# Fitting a minibinder to MraZ

The starting design is a three-helix minibinder of 67 residues, modelled against the bacterial transcriptional regulator MraZ.

Target: MDTAQGEGDLMSFRGNYEYQLDRGRVAIPPRYREDFNAGAVMIPGVERCIEIWTLEGYESHEALLDEVPIELANGRMFRRAVSGYTFDVQKDAQGRLLIPPRLIEYAGLTKDVAVVGARECLEVWDRGAWEAQLDALAATRSEVLGEIGLRKQQSRLQSAHGQVG

Starting design: SELEELARQLEEIVELNPRERRQVEGLRRRERRAARRGDEDMRNLALIAILMVLLRARRERRRERRR

A model of the two together, with the target as the first chain:
């Protein structure tokens, strides 16, 4: 049973949502479906995932294509190549997006996927790969927080024993 | 390829933090694997992802310097 959602973060995607691909289609979380009414842009992620951007959100990425220093390469060739691997998609009546087969392969997606809020965009991950990332992150975070807590405890004890004044 | 050459050249002039460097290295491994298999589409997808990391990092470094 859903509770009231945050209304003030339309451009800040959050949460983890477990879905199954249906004939290459992935659901957009209901919370964010209206953000994609004008369409969506799918691109390869930095990690082994697919990034899904609103049209408005993607404008800053599109502007990045023009920032290639002119002396390094033909910017037109680069923009042409990026366009061939940038996919404009529209949601269907059920609020789902068709993922191009090449991006499914790029992200290693199987039947079970995770849709993850990544602030500026949504990411689509293979669910097993995403769960492995969460397990690794939790282990690292627990070690770091434990070390920070221990150091703070040691600092407090040293301050208490050597109290100045 | 021309995308690979651009990525190499841009990588030489863009300052990367440790996280960004690890991201590019991971994508480079994927790019090389695709090249060995003759899979040009997968190679280009990885190179495009590398280029987006590099361009975003460059923009961020330029913004940091203007502060």
């Amino acid at each position: 049973m859903d509770t009231a959602q945050g209304e003030g973060d339309l451009m800040s995607f959050r949460g983890n949502y477990e879905y199954q691909l249906d004939r290459g289609r992935v659901a957009i979380p209901p919370r964010y479906r209206e953000d994609f009414n004008a369409g969506a842009v799918m691109i390869p992620g930095v990690e082994r995932c697919i990034e899904i951007w609103t049209l408005e959100g993607y404008e800053s990425h599109e502007a990045l294509l023009d920032e290639v220093p002119i002396e390094l390469a033909n910017g037109r060739m680069f923009r042409r190549a990026v366009s061939g691997y940038t996919f404009d998609v529209q949601k269907d009546a059920q609020g789902r997006l068709l993922i191009p087969p090449r991006l499914i392969e790029y992200a290693g997606l199987t039947k079970d996927v995770a849709v993850v809020g990544a602030r500026e965009c949504l990411e689509v991950w293979d669910r097993g790969a995403w769960e492995a990332q969460l397990d690794a992150l939790a282990a690292t975070r627990s070690e770091v927080l434990g070390e920070i807590g221990l150091r703070k405890q040691q600092s407090r004890l040293q301050s208490a024993h050597g109290q100045v004044g | 390829s021309e995308l690979e050459e651009l990525a190499r050249q841009l990588e030489e002039i863009v300052e990367l933090n440790p996280r960004e460097r690890r991201q590019v290295e991971g994508l480079r491994r994927r790019e090389r694997r695709a090249a060995r298999r003759g899979d040009e589409d997968m190679r280009n997808l990885a190179l495009i992802a590398i280029l987006m990391v590099l361009l975003r990092a460059r923009r961020e470094r330029r913004r940091e310097r203007r502060r």

Binder helix 3 supplies most of the interface, running from target Tyr85 and Tyr106 to a largely nonpolar surface around target Leu64 and Phe78. Helix 1 rests near target Leu72, while helix 2 leans on target Val46.

Every structure here is computed rather than measured, as is every gain, loss or tie in binding. Each step makes substitutions in the baseline, the best binder so far, and only improvements carry forward.

## Around target Val46 and Tyr106

Problem: So if I introduce L27F+L45A, does predicted binding go down?

Solution: Yes, it drops sharply. Binder Phe27 still touches target Val46, but where Leu45 reaches target Pro44, Tyr85 and Tyr106, alanine keeps only Tyr106. An underfilled nonpolar pocket is a plausible cause, though either substitution could contribute.

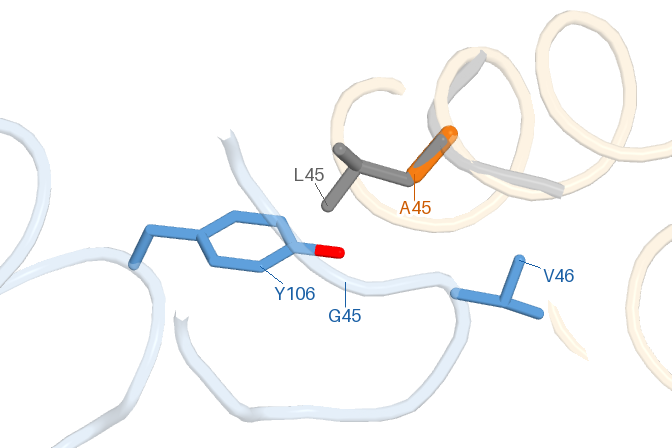
L45A near target Gly45, Val46 and Tyr106, with the old binder laid onto the new pose, the old side chain gray, the new orange and target residues blue. The close-ups each come from a single predicted structure, whose polar contacts are dashed; the text counts only contacts that most of the models share.

Problem: Is L27W expected to be affinity-enhancing or affinity-reducing?

Solution: Expected to be reducing. Binder Leu27 touches only target Val46; tryptophan also hydrogen-bonds to that residue's backbone and reaches target Glu47 and Tyr106. However, binder Arg30 loses its packing against target Tyr106 and its bond to that backbone, suggesting that the large ring displaces a useful neighbour.

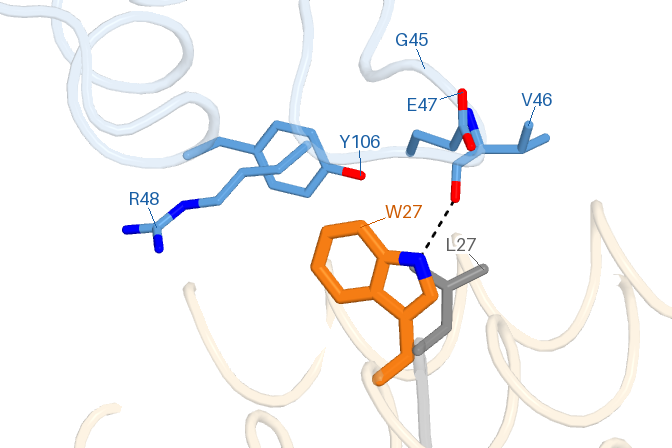
L27W beside target Val46, Glu47 and Tyr106.

Problem: Is L45F a predicted upgrade over the baseline for binding?

Solution: No, it's a downgrade. Phenylalanine keeps leucine's partners and adds target Arg102, so the contacts alone do not explain the loss. A rigid ring may fit this pocket poorly.

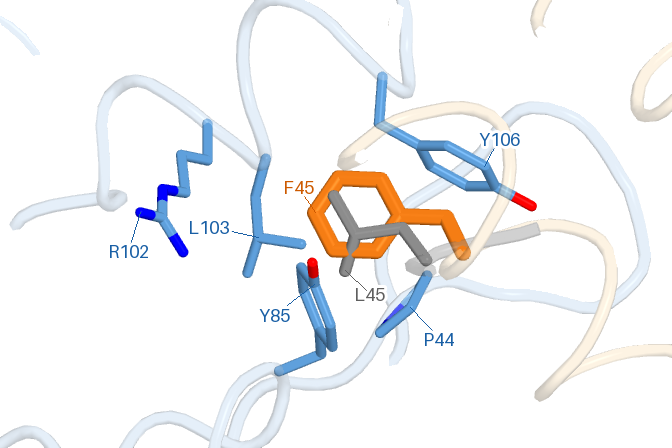
L45F among target Pro44, Tyr85, Arg102 and Tyr106.

Problem: Does A46P make this a weaker binder in the prediction?

Solution: No, a stronger one, and A46P joins the baseline. Binder Ala46 only grazes target Tyr106, whereas proline rests against it. Proline often strains a helix, but here its fit against the aromatic ring may outweigh that cost.

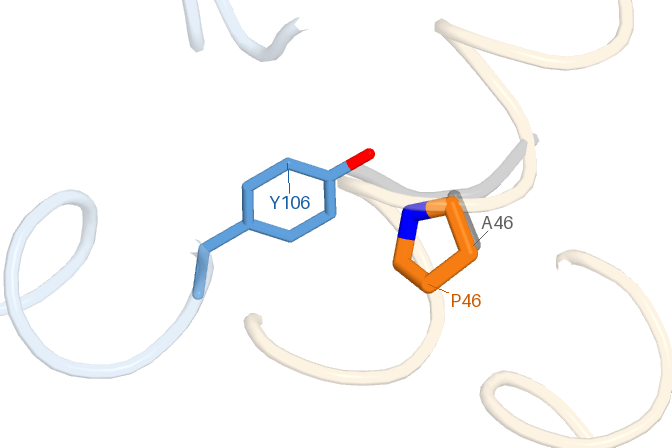
A46P beside target Tyr106.

Problem: What does Q9A+A49T do to computed affinity?

Solution: It raises it, and both are kept. Binder position 9 touches target Leu72 either way. Thr49 settles against target Val46, which alanine only brushes, and binder Leu45 gains target Arg102. Threonine may fill a small gap, but this step cannot divide the credit.

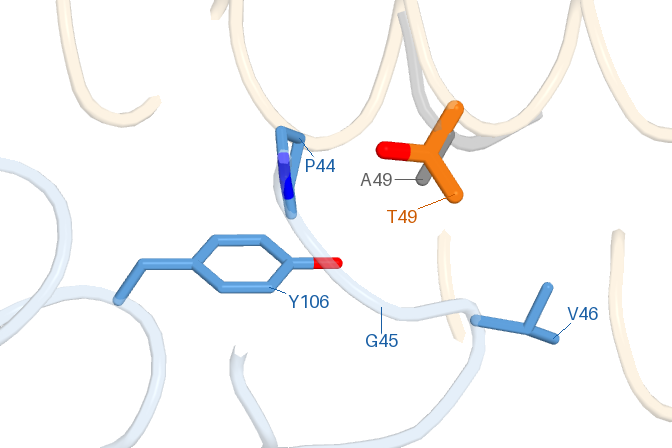
A49T near target Gly45, Val46 and Tyr106.

## The ends of the binder

Problem: Does R62H hurt predicted binding?

Solution: No, it is essentially unchanged, so the baseline stands. Neither side chain holds a lasting contact with the target here.

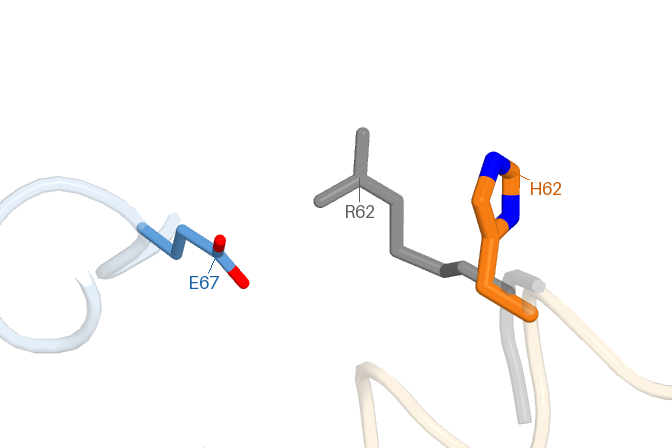
R62H with target Glu67.

Problem: So if I introduce E2D, does modelled binding go down?

Solution: No, it holds steady. The shorter aspartate nearly lets go of target Met77, suggesting that binder Glu2's contact there matters little.

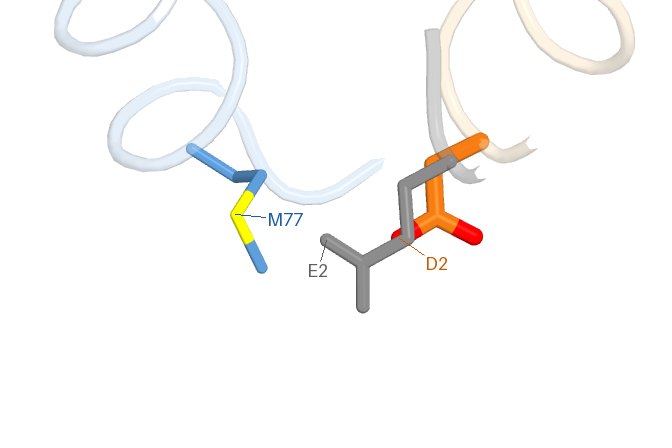
E2D beside target Met77.

## Helix 3 and the target's tyrosines

Problem: Is L27I+P46E expected to enhance or reduce affinity?

Solution: Expected to reduce it greatly. Binder Ile27 almost loses target Val46. Glu46 still touches target Tyr106, but puts a charge where proline offers a nonpolar ring. Binder Arg30 again loses packing on target Tyr106 and shifts its backbone-directed hydrogen bond to target Val46. Either substitution could be responsible.

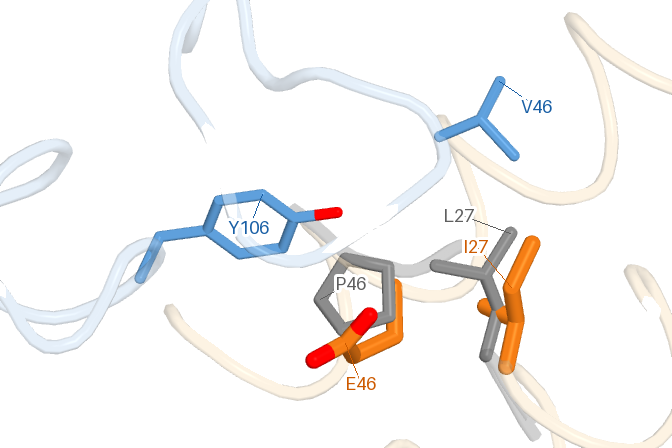
L27I+P46E with target Val46 and Tyr106.

Problem: Is M42L+T49A an upgrade for predicted binding?

Solution: No, it's a large downgrade. Binder Met42 spans target Arg102, Glu105 and Tyr106, whereas leucine misses Arg102. Returning to Ala49 also loosens the contact with target Val46. Both losses may count.

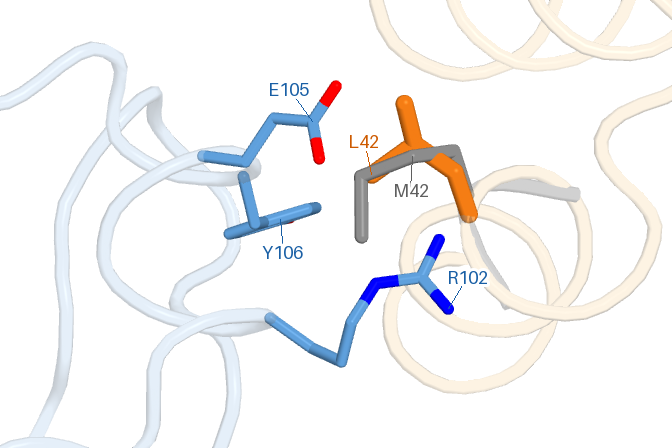
M42L beside target Arg102, Glu105 and Tyr106.

Problem: Does D41W make this a weaker binder in the model?

Solution: Yes, much weaker. Binder Asp41 hydrogen-bonds to target Tyr85 and forms a salt bridge with target Arg102. Tryptophan reaches further, to target Gly84, Phe87 and Leu103, but gives up the charge pair, and binder Arg30 loosens its hold on target Tyr106. Broader contact apparently cannot replace well-matched polar chemistry.

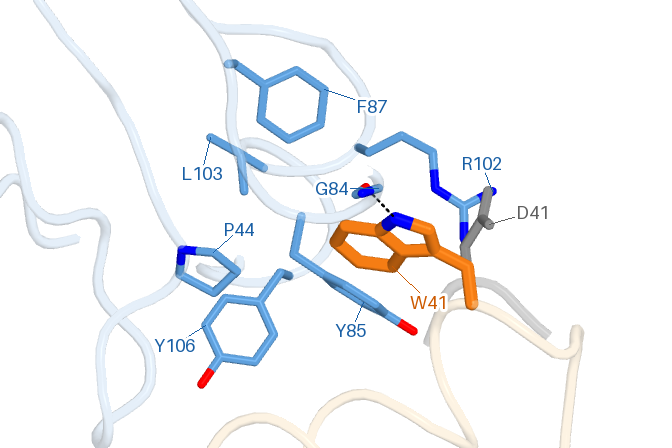
D41W among target Gly84, Tyr85, Phe87 and Arg102.

Problem: What does E40F do to predicted affinity?

Solution: It lowers it. Both side chains merely skim target Tyr85. Binder Leu45 loses target Arg102, but that also happens with the neutral E2D, so the contacts leave this result unexplained.

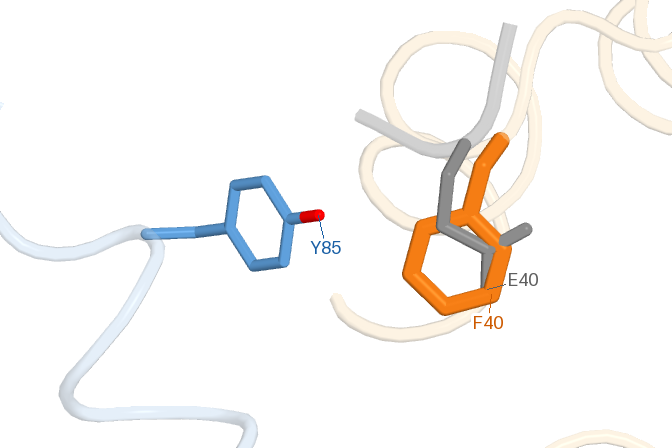
E40F near target Tyr85.

## Helix 3 along target Leu64 and Phe78

Problem: Does D39E+L55Y hurt computed binding?

Solution: Yes, badly. Binder position 39 keeps a negative charge near target Glu105, and Tyr55 retains leucine's contacts with target Leu64, Val68 and Phe78. Helix 1, however, loses some packing on target Pro69 and Leu72. The bulkier tyrosine may nudge it aside, although D39E could share the blame.

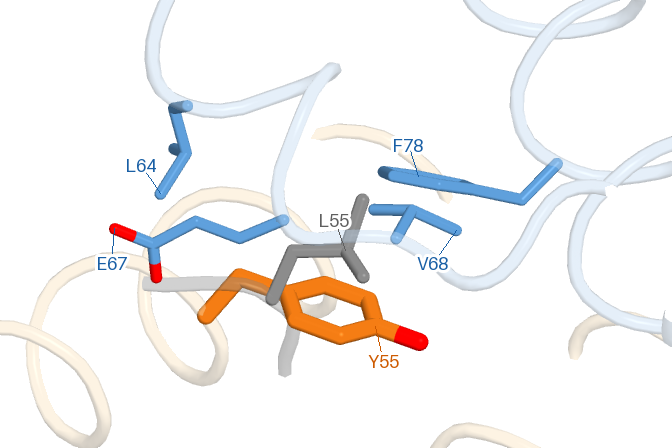
L55Y among target Leu64, Val68 and Phe78.

Problem: So if I introduce M52Y+R59K, does predicted binding go down?

Solution: No, it holds steady, and neither is kept. Compared with methionine, binder Tyr52 trades target Phe78 for Val82 and hydrogen-bonds to target Tyr58. The salt bridge to target Glu67 passes from binder position 59 to Arg62. These exchanges may balance out.

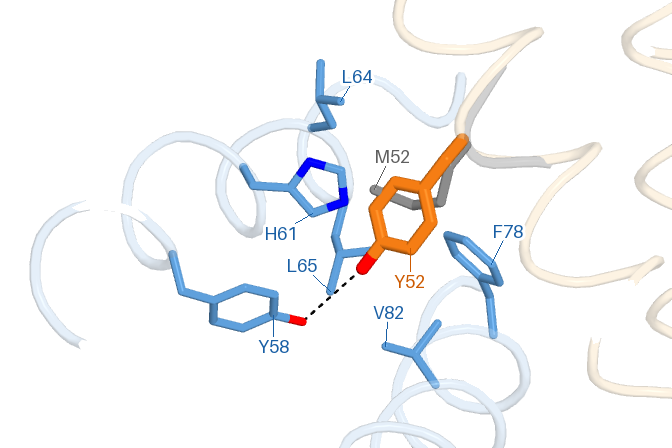
M52Y with target Tyr58, His61, Phe78 and Val82.

Problem: Is L45M+M52F expected to be affinity-enhancing or affinity-reducing?

Solution: Expected to be enhancing, and both enter the baseline. Binder Met45 keeps leucine's partners, perhaps fitting them better with its flexible, unbranched chain. Phe52 stays on target His61, Leu64 and Leu65 while exchanging Phe78 for Val82. Binder Arg62 again takes over the salt bridge to target Glu67. Neither substitution is tested alone.

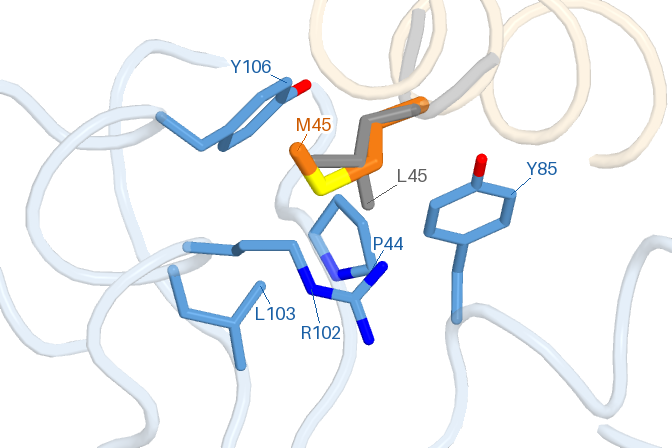
L45M among target Pro44, Tyr85, Arg102 and Tyr106.

Problem: Is E40L+F52L a predicted binding upgrade over this baseline?

Solution: No, it's a sideways move. Binder position 40 still skims target Tyr85, and Leu52 only brushes target His61, Leu64 and Leu65. Unless E40L compensates, an aromatic ring at position 52 seems dispensable.

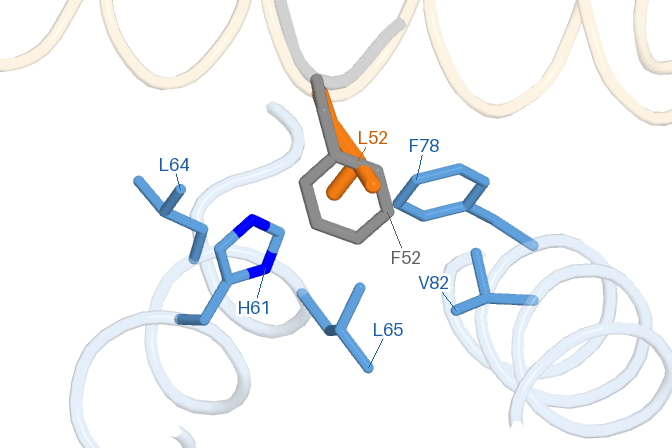
F52L near target His61, Leu64 and Leu65.

## The rim of the interface

Problem: Does A9M make this a weaker binder in the prediction?

Solution: No, modelled binding is about the same. Binder Ala9 touches target Leu72, while methionine finds no steady partner, suggesting a tolerant position. Alanine stays.

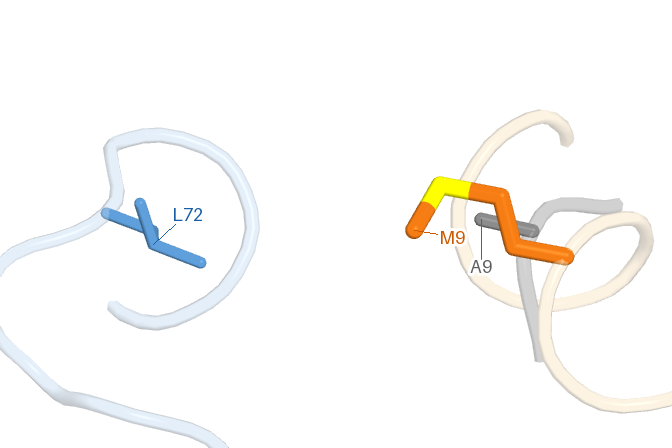
A9M near target Leu72.

Problem: What does R37K+E40P do to expected affinity?

Solution: Nothing meaningful, so neither is kept. Lysine loses binder Arg37's faint contact with target Glu105, and Pro40, like glutamate, hardly reaches target Tyr85. Proline is often tolerated at the start of a helix, where this one sits.

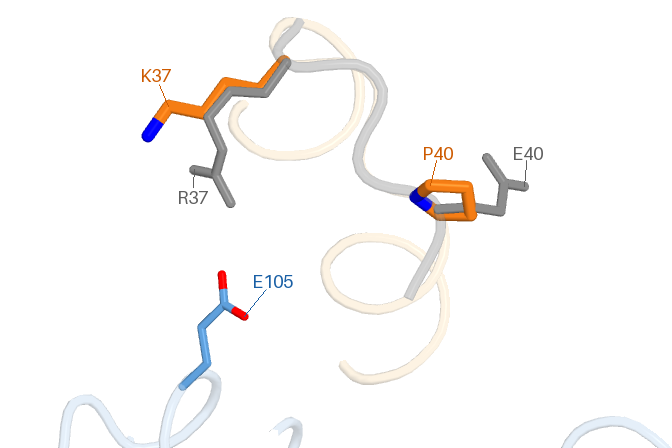
R37K+E40P with target Glu105.

## The whole interface

The best design carries Q9A+L45M+A46P+A49T+M52F. It is predicted to bind far better than the start, and its interface is modelled with confidence.

Final design: SELEELARALEEIVELNPRERRQVEGLRRRERRAARRGDEDMRNMPLITILFVLLRARRERRRERRR

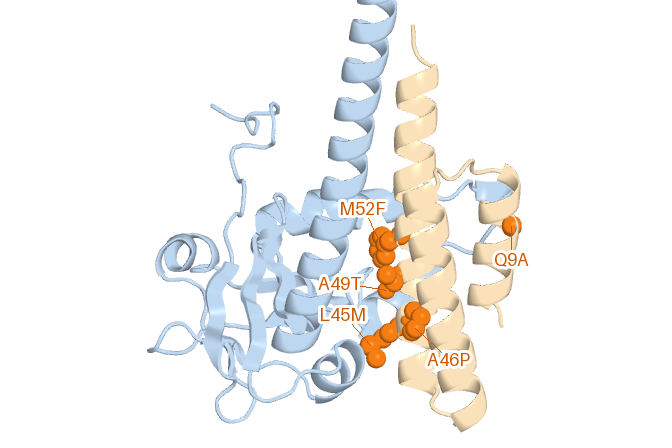
The final complex, with the target pale blue, the binder pale orange and side chains that differ from the start as orange spheres.

The predictions favor closely fitted side chains along binder helix 3: proline at 46 against target Tyr106, flexible, nonaromatic methionine or leucine at 45 between the target's tyrosines, and aspartate at 41 for target Tyr85 and Arg102. Paired substitutions lend less direct support to binder Met42, Thr49 against target Val46, and Leu55 with a sizeable hydrophobic residue at 52 near target Leu64. On helix 2, the predictions favor Leu27 on target Val46 and Arg30 on target Tyr106.

They argue against aromatic replacements at binder positions 27, 40, 41 and 45, and, less certainly, against tyrosine at 55, glutamate at 46 or alanine at 45 and 49. Positions 2, 9, 37 and 62 tolerate the substitutions tried. On this surface, extra contacts are a poor guide unless the new side chain also fits the space and leaves its neighbours' interactions intact.